# Editing a minibinder against a BC1872 family protein

The target is a BC1872 family protein from Brevibacillus.

Target sequence: MTEQQIIKTLATKVMGWRIDTPYWSKKTVWVKSSTQYDWIENWNPLENIADAWMIVEKFKNGDPILRAKFAVFLPVLIYEIEPKAICEAAMKVVEM

Starting binder sequence: SEEEMRRPRARTIRMVERTLAGLVRLANRIVAAAGPGNKRVIRPVKRPAKGVQDTLLRILDALP

Predicted structure:
């Protein structure tokens, strides 16, 4: 998978966001809620720890079985919990 | 009853999470003893062993 496809999968499958290209905008956005939109380039959990941590929080506050599965795939050493490791763990849960 | 099934399910999930926490503590002790530059020791303990991962996932998959 390309990095763009990974980001799209995590945004839609983990965060529950929808992709759209509104008529008034020629750019693609994440539809986060009925009132929240963001340019697709403004969220990159592969490179940005704050963006990756949104994935962590989603699992933490979500289904306990999925939370536990996510934890199984994370590194056990805290210094190895980097943006890409978070995304990899999340992708492994999504692909199950 | 659903509550009776919910209690063993929650207990099992907590057991999996406590197992992972124990692995975190063990890995940290191993790294502290070996030093952070000793990649021969550190690399195998970065993640749970595949057999451990597979066992924990099977336990979670068996839950209702």
């Amino acid at each position: 998978m390309t990095e763009q496809q990974i980001i799209k999968t995590l945004a839609t499958k983990v965060m529950g966001w929808r992709i759209d290209t509104p008529y008034w905008s020629k750019k693609t956005v994440w539809v986060k809620s009925s009132t929240q939109y963001d340019w697709i380039e403004n969220w990159n959990p592969l490179e940005n720890i704050a963006d990756a941590w949104m994935i962590v929080e989603k699992f933490k506050n979500g289904d306990p079985i999925l939370r536990a599965k996510f934890a199984v795939f994370l590194p056990v050493l805290i210094y190895e919990i980097e943006p890409k490791a978070i995304c990899e763990a999340a992708m492994k849960v999504v692909e199950m | 009853s659903e509550e009776e099934m919910r209690r063993p399910r929650a207990r099992t999930i907590r057991m999996v999470e406590r197992t992972l926490a124990g692995l975190v503590r063990l890995a940290n002790r191993i790294v502290a003893a070996a030093g952070p530059g000793n990649k021969r020791v550190i690399r195998p303990v970065k993640r749970p062993a595949k057999g451990v991962q597979d066992t924990l996932l099977r336990i979670l998959d068996a839950l209702p």

All structures and binding outcomes here are computer predictions, not measurements.

## Round 1: I13E/N28F/R47E

The edits I13E/N28F/R47E are predicted to impair binding severely, so the starting design remains the current lead. In helix 2 of the binder, I13 rests against target P64 and I65, while N28 grazes target L77. In helix 3, R47 forms a salt bridge with target E88 and hydrogen-bonds to the backbone of target F73.

The variant cannot be placed reliably on the target. A carboxylate plausibly suits neither a nonpolar patch nor a site facing another glutamate, but the edits' effects cannot be separated.

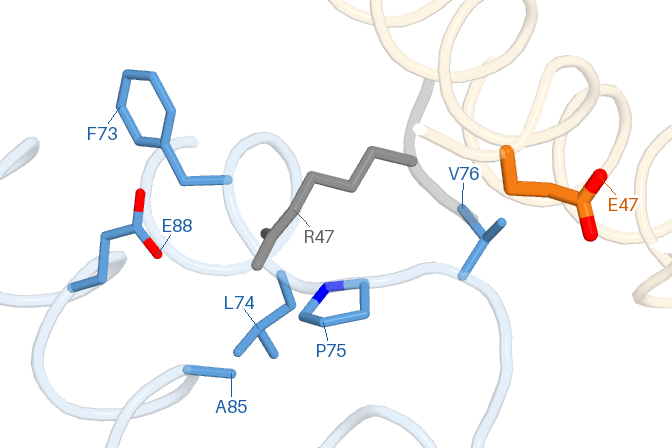
R47E overlaid on the earlier pose near target F73, P75 and E88, with the old side chain gray, the new one orange and target residues blue. Only one of the repeated predictions is pictured each time, with dashes for its possible hydrogen bonds; the discussion ignores those that don't recur across predictions.

## Round 2: L60D

With L60D, predicted affinity is far lower, and the edit is dropped. Binder L60, in helix 3, lies against target A68 and K69. No dependable binding mode emerges with aspartate. Although a lysine is nearby, the site probably needs nonpolar contact with the alanine and the lysine's carbon chain, which a short, charged side chain supplies poorly.

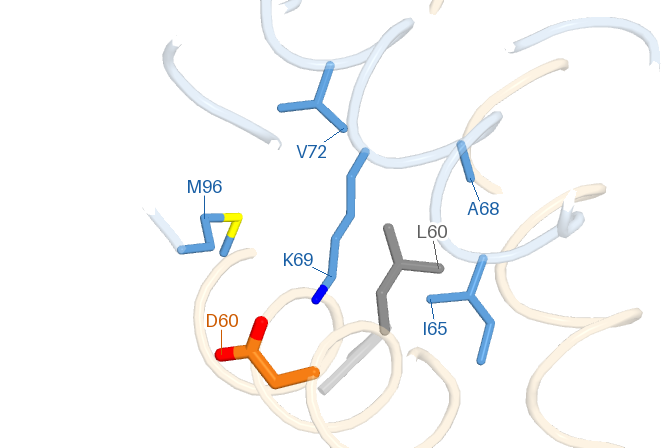
L60D overlaid on the earlier pose beside target I65, A68 and K69.

## Round 3: V16I

V16I is predicted to be deleterious and is not kept. Binder V16, in helix 2, only brushes target A68 and V72. Isoleucine adds just one carbon, yet the binder's placement becomes uncertain. Crowding is possible, though these light contacts do not establish a cause.

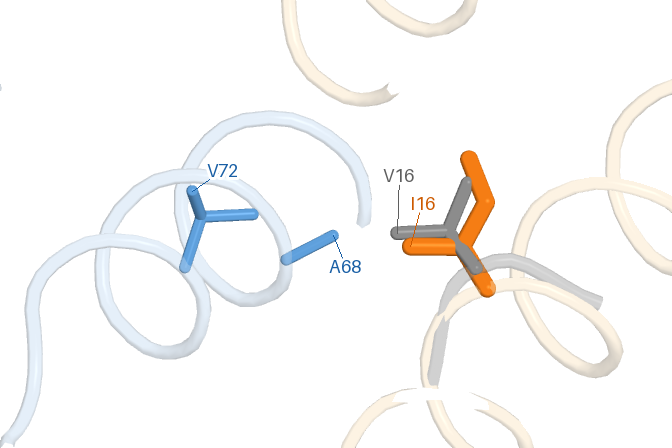
V16I beside target A68 and V72.

## Round 4: P64K

The predicted effect of P64K is negative, leaving the current lead unchanged. The binder's own P64 ends its terminal loop and makes marginal contact with target I65. Lysine replaces a rigid ring with a flexible, charged chain, but without a trustworthy model of the complex the loss remains unexplained.

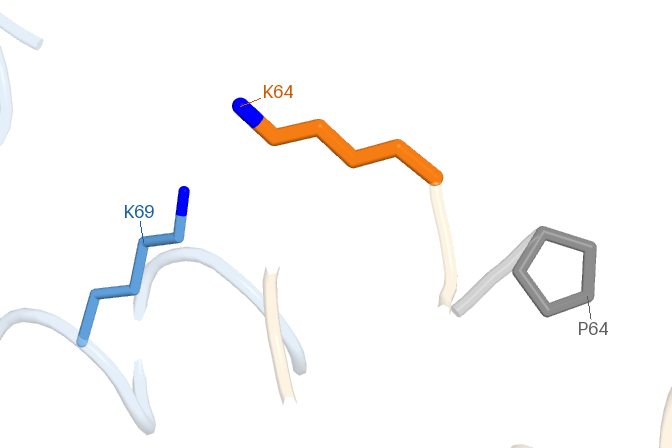
The binder edit P64K, shown with target K69.

## Round 5: E17L/K46R/R47S

Together, E17L/K46R/R47S are predicted to destabilize the complex greatly and are discarded. Binder E17, in helix 2, pairs with target R67, while binder K46 and R47, in helix 3, pair with target E80 and E88, respectively.

The new geometry is unresolved. Arginine preserves the charge at position 46, but leucine and serine cannot form salt bridges, so lost charge pairing is a reasonable explanation.

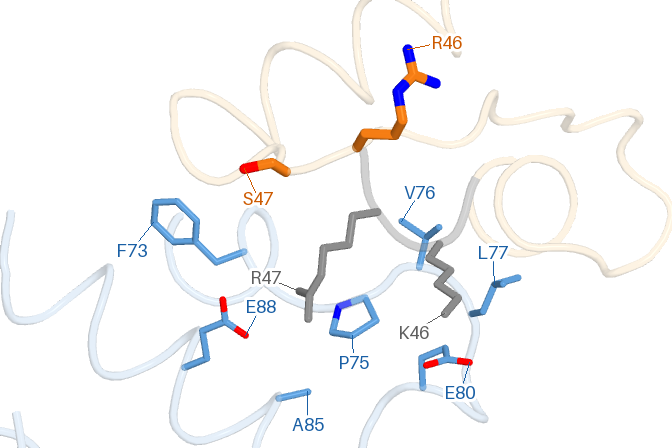
K46R/R47S superposed on the earlier pose near target L77, E80 and E88.

## Round 6: R47M/L57V/P64L

Predicted affinity is much lower for R47M/L57V/P64L, and the starting design stays in place. Binder L57, in helix 3, nestles among target K69, V72, F73 and M96, which the shorter valine may struggle to reach. Methionine removes the charge that binder R47 offers target E88, and P64L alters the lightly engaged terminus. With no reliable arrangement to inspect, no single edit can be blamed.

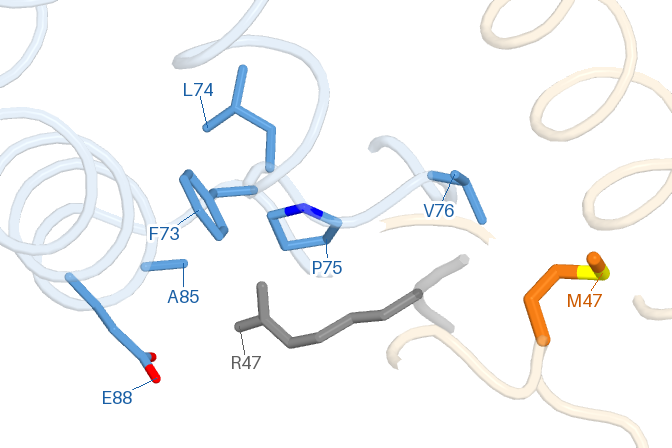
R47M superposed on the earlier pose near target F73, P75 and E88.

## Round 7: K46Q

K46Q is predicted to improve binding greatly, and this variant becomes the current lead. Binder K46 contacts target L77, forms a salt bridge with target E80 and shares a backbone hydrogen bond with target V76. Glutamine keeps the first contact, replaces the salt bridge with a hydrogen bond and loses the backbone bond.

Elsewhere, binder N28 gains a hydrogen bond to the backbone of target V76 and contact with target L77, and binder L23 meets target V76. The links from binder R9, A27 and R47 to target D63, L77 and F73, respectively, disappear. The benefit may come from this wider resettling more than from glutamine's own contacts.

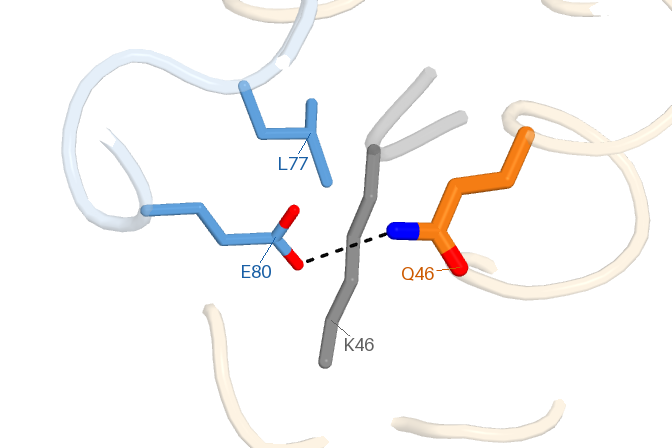
K46Q beside target L77 and E80, with the old binder overlaid on the new pose.

## Round 8: I42E

I42E is predicted to impair binding, so the current lead retains isoleucine. Binder I42, in helix 3, skims target L77 and Y79. Glutamate engages both more closely and hydrogen-bonds to the tyrosine, but also brings negative charge near target E80. Repulsion, or the cost of shedding water, may outweigh the added contacts in this design.

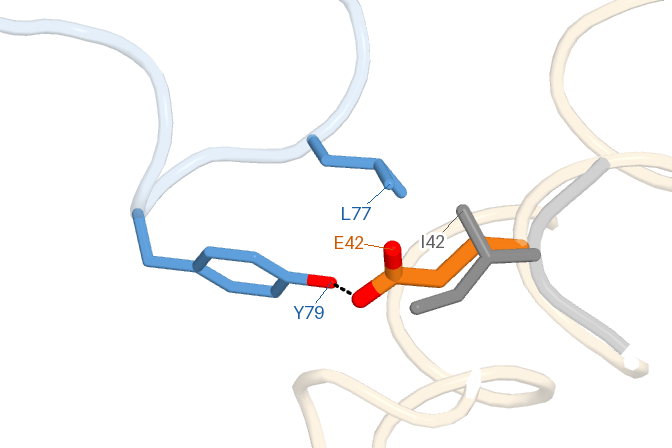
I42E next to target L77 and Y79.

## Round 9: V52I

V52I is predicted to be neutral, and the current lead stands. Neither side chain at this helix 3 position makes lasting contact with the target, consistent with a conservative swap having little effect.

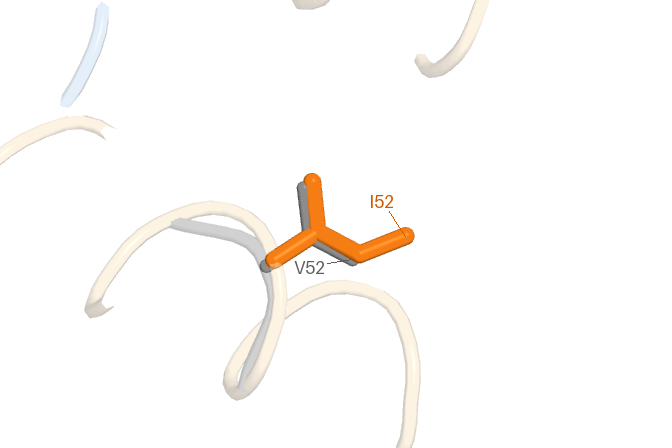
V52I, with no target residue near enough to draw.

## Round 10: R9G/I13V/L60Y

For R9G/I13V/L60Y, the predicted effect is strongly negative, and none is retained. Binder R9 and I13, in helix 2, both cover target I65, and binder L60 meets target A68 and K69. The variant's position is uncertain. Glycine removes a side chain and can weaken a helix, valine shortens a nonpolar contact, and tyrosine may be too bulky. Any of these could contribute.

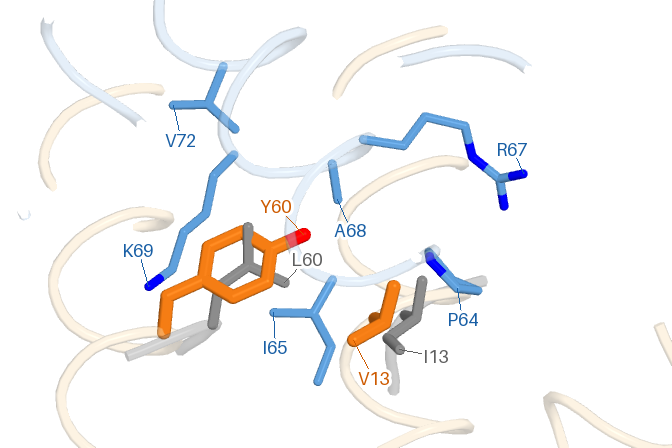
I13V/L60Y around target P64, I65, A68 and K69.

## Round 11: N28M

N28M is predicted to be highly deleterious and is set aside. Binder N28 hydrogen-bonds to the backbone of target V76 and I78 and lies against target L77 and I78. Methionine makes neither bond and touches target Y79 instead. Binder L23 and Q53 also lose contact with target V76, although some starting interactions return.

This single edit suggests that the exposed target backbone needs a polar partner. Asparagine's amide can both donate and accept hydrogen bonds, a role methionine cannot fill.

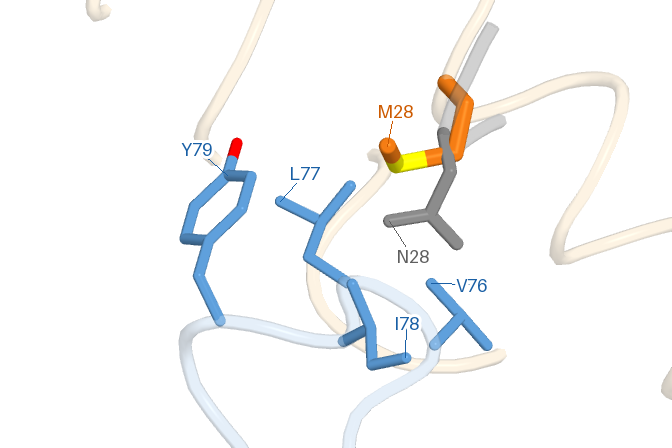
N28M alongside target V76, L77, I78 and Y79.

## Round 12: L57Q

Predicted affinity is lower with L57Q, so leucine stays. In the current lead, binder L57 contacts target K69 and F73, whereas glutamine retains only the latter. Binder L56 gains contact with target V72, and binder R9 leaves target I65. A polar amide is probably a poorer match than leucine for an aromatic ring and a lysine's carbon chain.

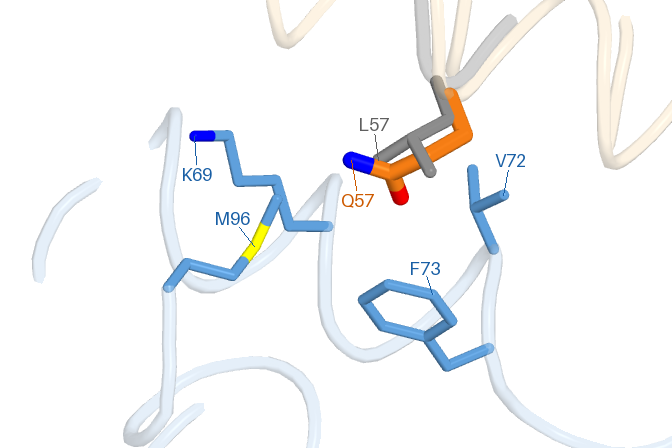
L57Q among target K69, V72, F73 and M96.

## Round 13: V16I/E17M/Q53F

The combination V16I/E17M/Q53F is predicted to destabilize the complex severely and goes no further. Binder Q53, in helix 3, hydrogen-bonds to the backbone of target V72 and L74, which a phenylalanine side chain cannot do. E17M removes the charge paired with target R67, and V16I was already unfavorable alone in the starting design. All are plausible contributors, but there is no credible bound structure to consult.

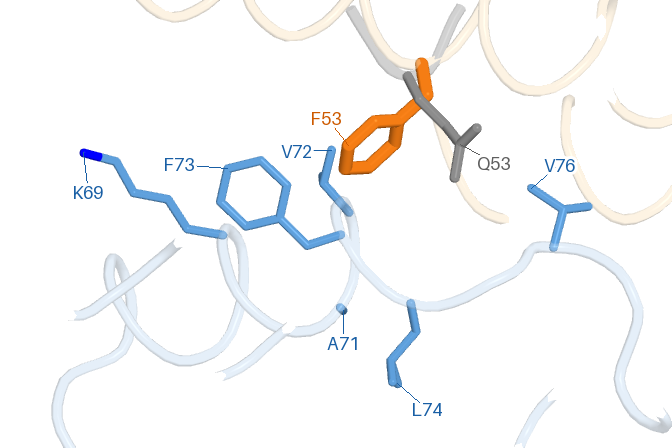
Q53F overlaid on the earlier pose near target V72, L74 and V76.

## Round 14: L20N/I42E/V52I

L20N/I42E/V52I is predicted to be beneficial, and all three edits enter the current lead. Binder L20, in helix 2, rests on target A71 and V72. Asparagine keeps the valine contact and hydrogen-bonds to the alanine's backbone. Binder E42 again bonds to target Y79 while close to target E80, and binder I52 has no steady partner. Binder Q53, L56 and L57 close in on target V72, while binder L23 and V24 release target V76.

On the same lead, I42E alone was unfavorable and V52I neutral. That points toward the new backbone bond, although L20N is not tested alone and the edits may cooperate.

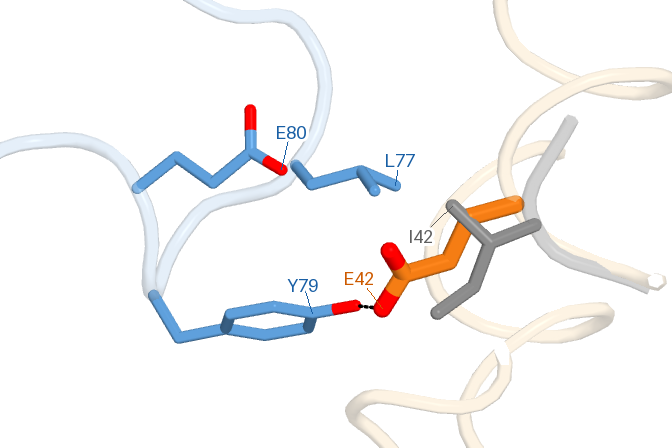
I42E with target L77, Y79 and E80.

## Round 15: R9F/A27Y/L60V

With R9F/A27Y/L60V, predicted affinity is far lower, and the set is rejected. Phenylalanine loses the contact binder R9 makes with target I65, and binder L63 also leaves that residue. Valine at position 60 reaches target K69 but no longer target A68. Tyrosine at position 27, in helix 2, presses on target V76, which alanine only grazes. Weaker coverage of the target helix may explain the loss, though no edit is isolated.

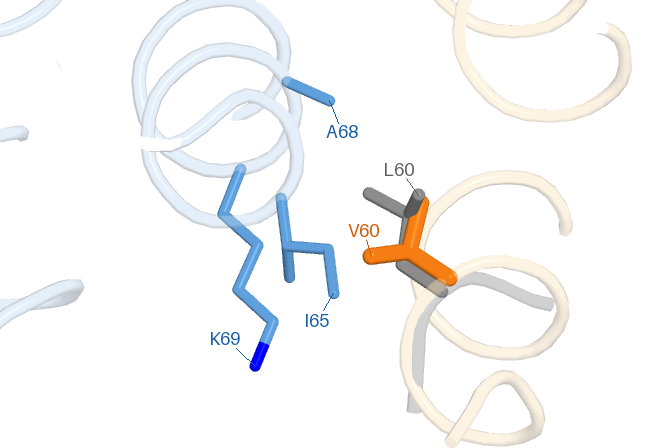
L60V facing target I65, A68 and K69.

## Round 16: P44I/Q46K/Q53K

P44I/Q46K/Q53K is predicted to stabilize the complex and is carried forward as the current lead. Binder Q53 touches target V72 and bonds to its backbone. Lysine preserves both interactions, adding a hydrogen bond to the backbone of target L74 and contact with target V76. Binder V24 and A27 also settle against target V76.

Q46K restores the salt bridge with target E80. Position 44 has no stable target contact before or after, though removing proline may steady helix 3. Credit cannot be divided, and the return of K46 does not show that this reversal is itself helpful.

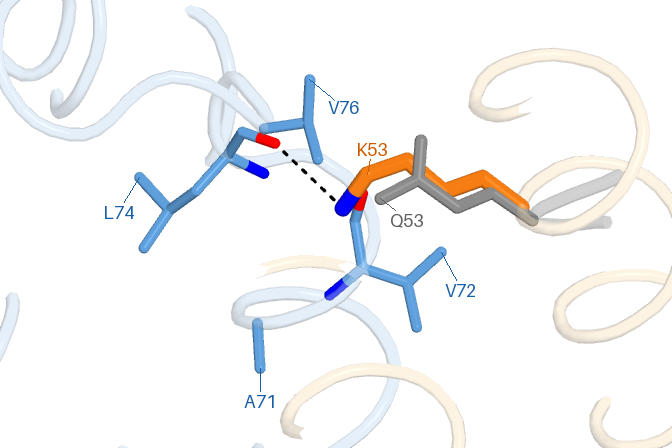
Q53K near target A71, V72, L74 and V76.

## Round 17: N20V/L23S/K53Q

The predicted effect of N20V/L23S/K53Q is negative, so the current lead is retained. Valine at position 20 touches target A71 and V72 but lacks asparagine's backbone bond. Serine at position 23, in helix 2, scarcely reaches target V76, which leucine covers. Glutamine at position 53 gives up the bond to target L74 and the contact with target V76. Lost hydrogen bonds and thinner nonpolar coverage may both matter.

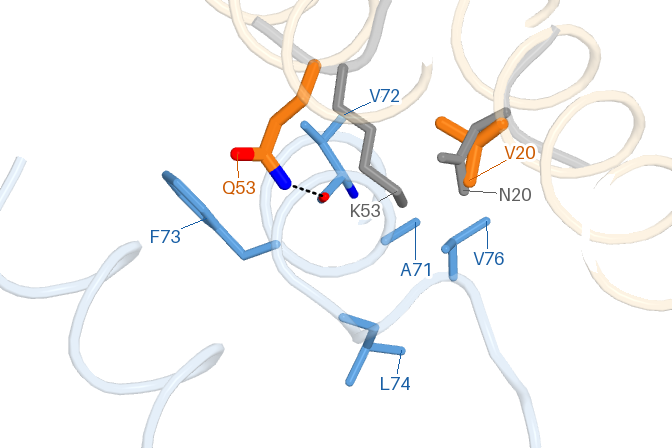
N20V/K53Q around target A71, V72, L74 and V76.

## Round 18: A27I

Predicted affinity is essentially unchanged by A27I, which is not adopted. Alanine and isoleucine both contact target V76, while binder N28 loses its contact with target L77 in the variant. The extra bulk appears tolerated but finds no new partner.

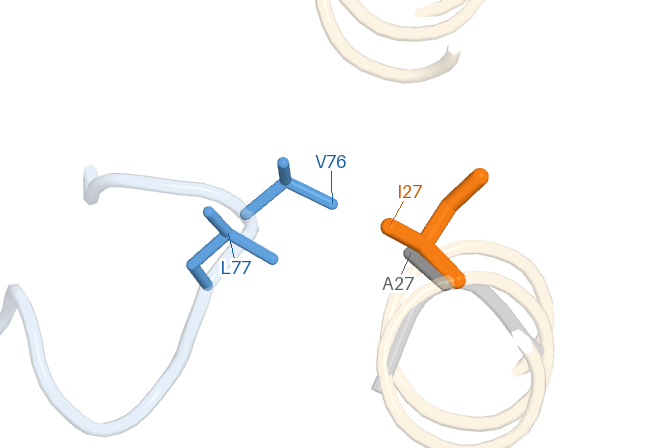
A27I beside target V76 and L77.

## The resulting design

The best design overall comes from round 16, with predicted affinity far higher than at the start and a confidently modelled interface. It carries L20N/I42E/P44I/V52I/Q53K, with position 46 back at its original lysine.

Final binder sequence: SEEEMRRPRARTIRMVERTNAGLVRLANRIVAAAGPGNKRVERIVKRPAKGIKDTLLRILDALP

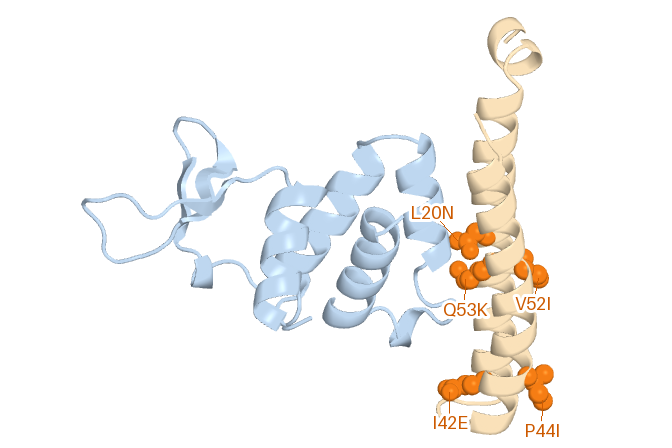
The whole final complex, with the target pale blue, the binder pale orange and side chains that differ from the start as orange spheres.

## What this target wants from a binder

The predictions favor polar side chains that reach the target's backbone between A71 and I78. The clearest case is asparagine at binder position 28, bonding to target V76 and I78. Binder N20, bonding to target A71, and binder K53, bonding to target V72 and L74, fit the pattern, though their support comes from combined edits.

Around these bonds, the predictions favor aliphatic contacts, particularly leucine at binder positions 57 and 60 against target A68, K69, V72 and F73. The best design also keeps binder I13 on target P64 and I65, binder L23, V24 and A27 on target V76, and binder V31 on target L77 and Y79. Binder E17, K46 and D61 pair with target R67, E80 and K69, respectively, although glutamine is strongly favored at position 46 in the starting context.

The predictions argue against aspartate at binder position 60, glutamine at 57, methionine at 28, isoleucine at 16 and lysine at 64. Glutamate at 42 is unfavorable alone despite appearing in the final design. Replacing binder I13, E17 or R47 also looks risky, though each is changed only alongside other edits.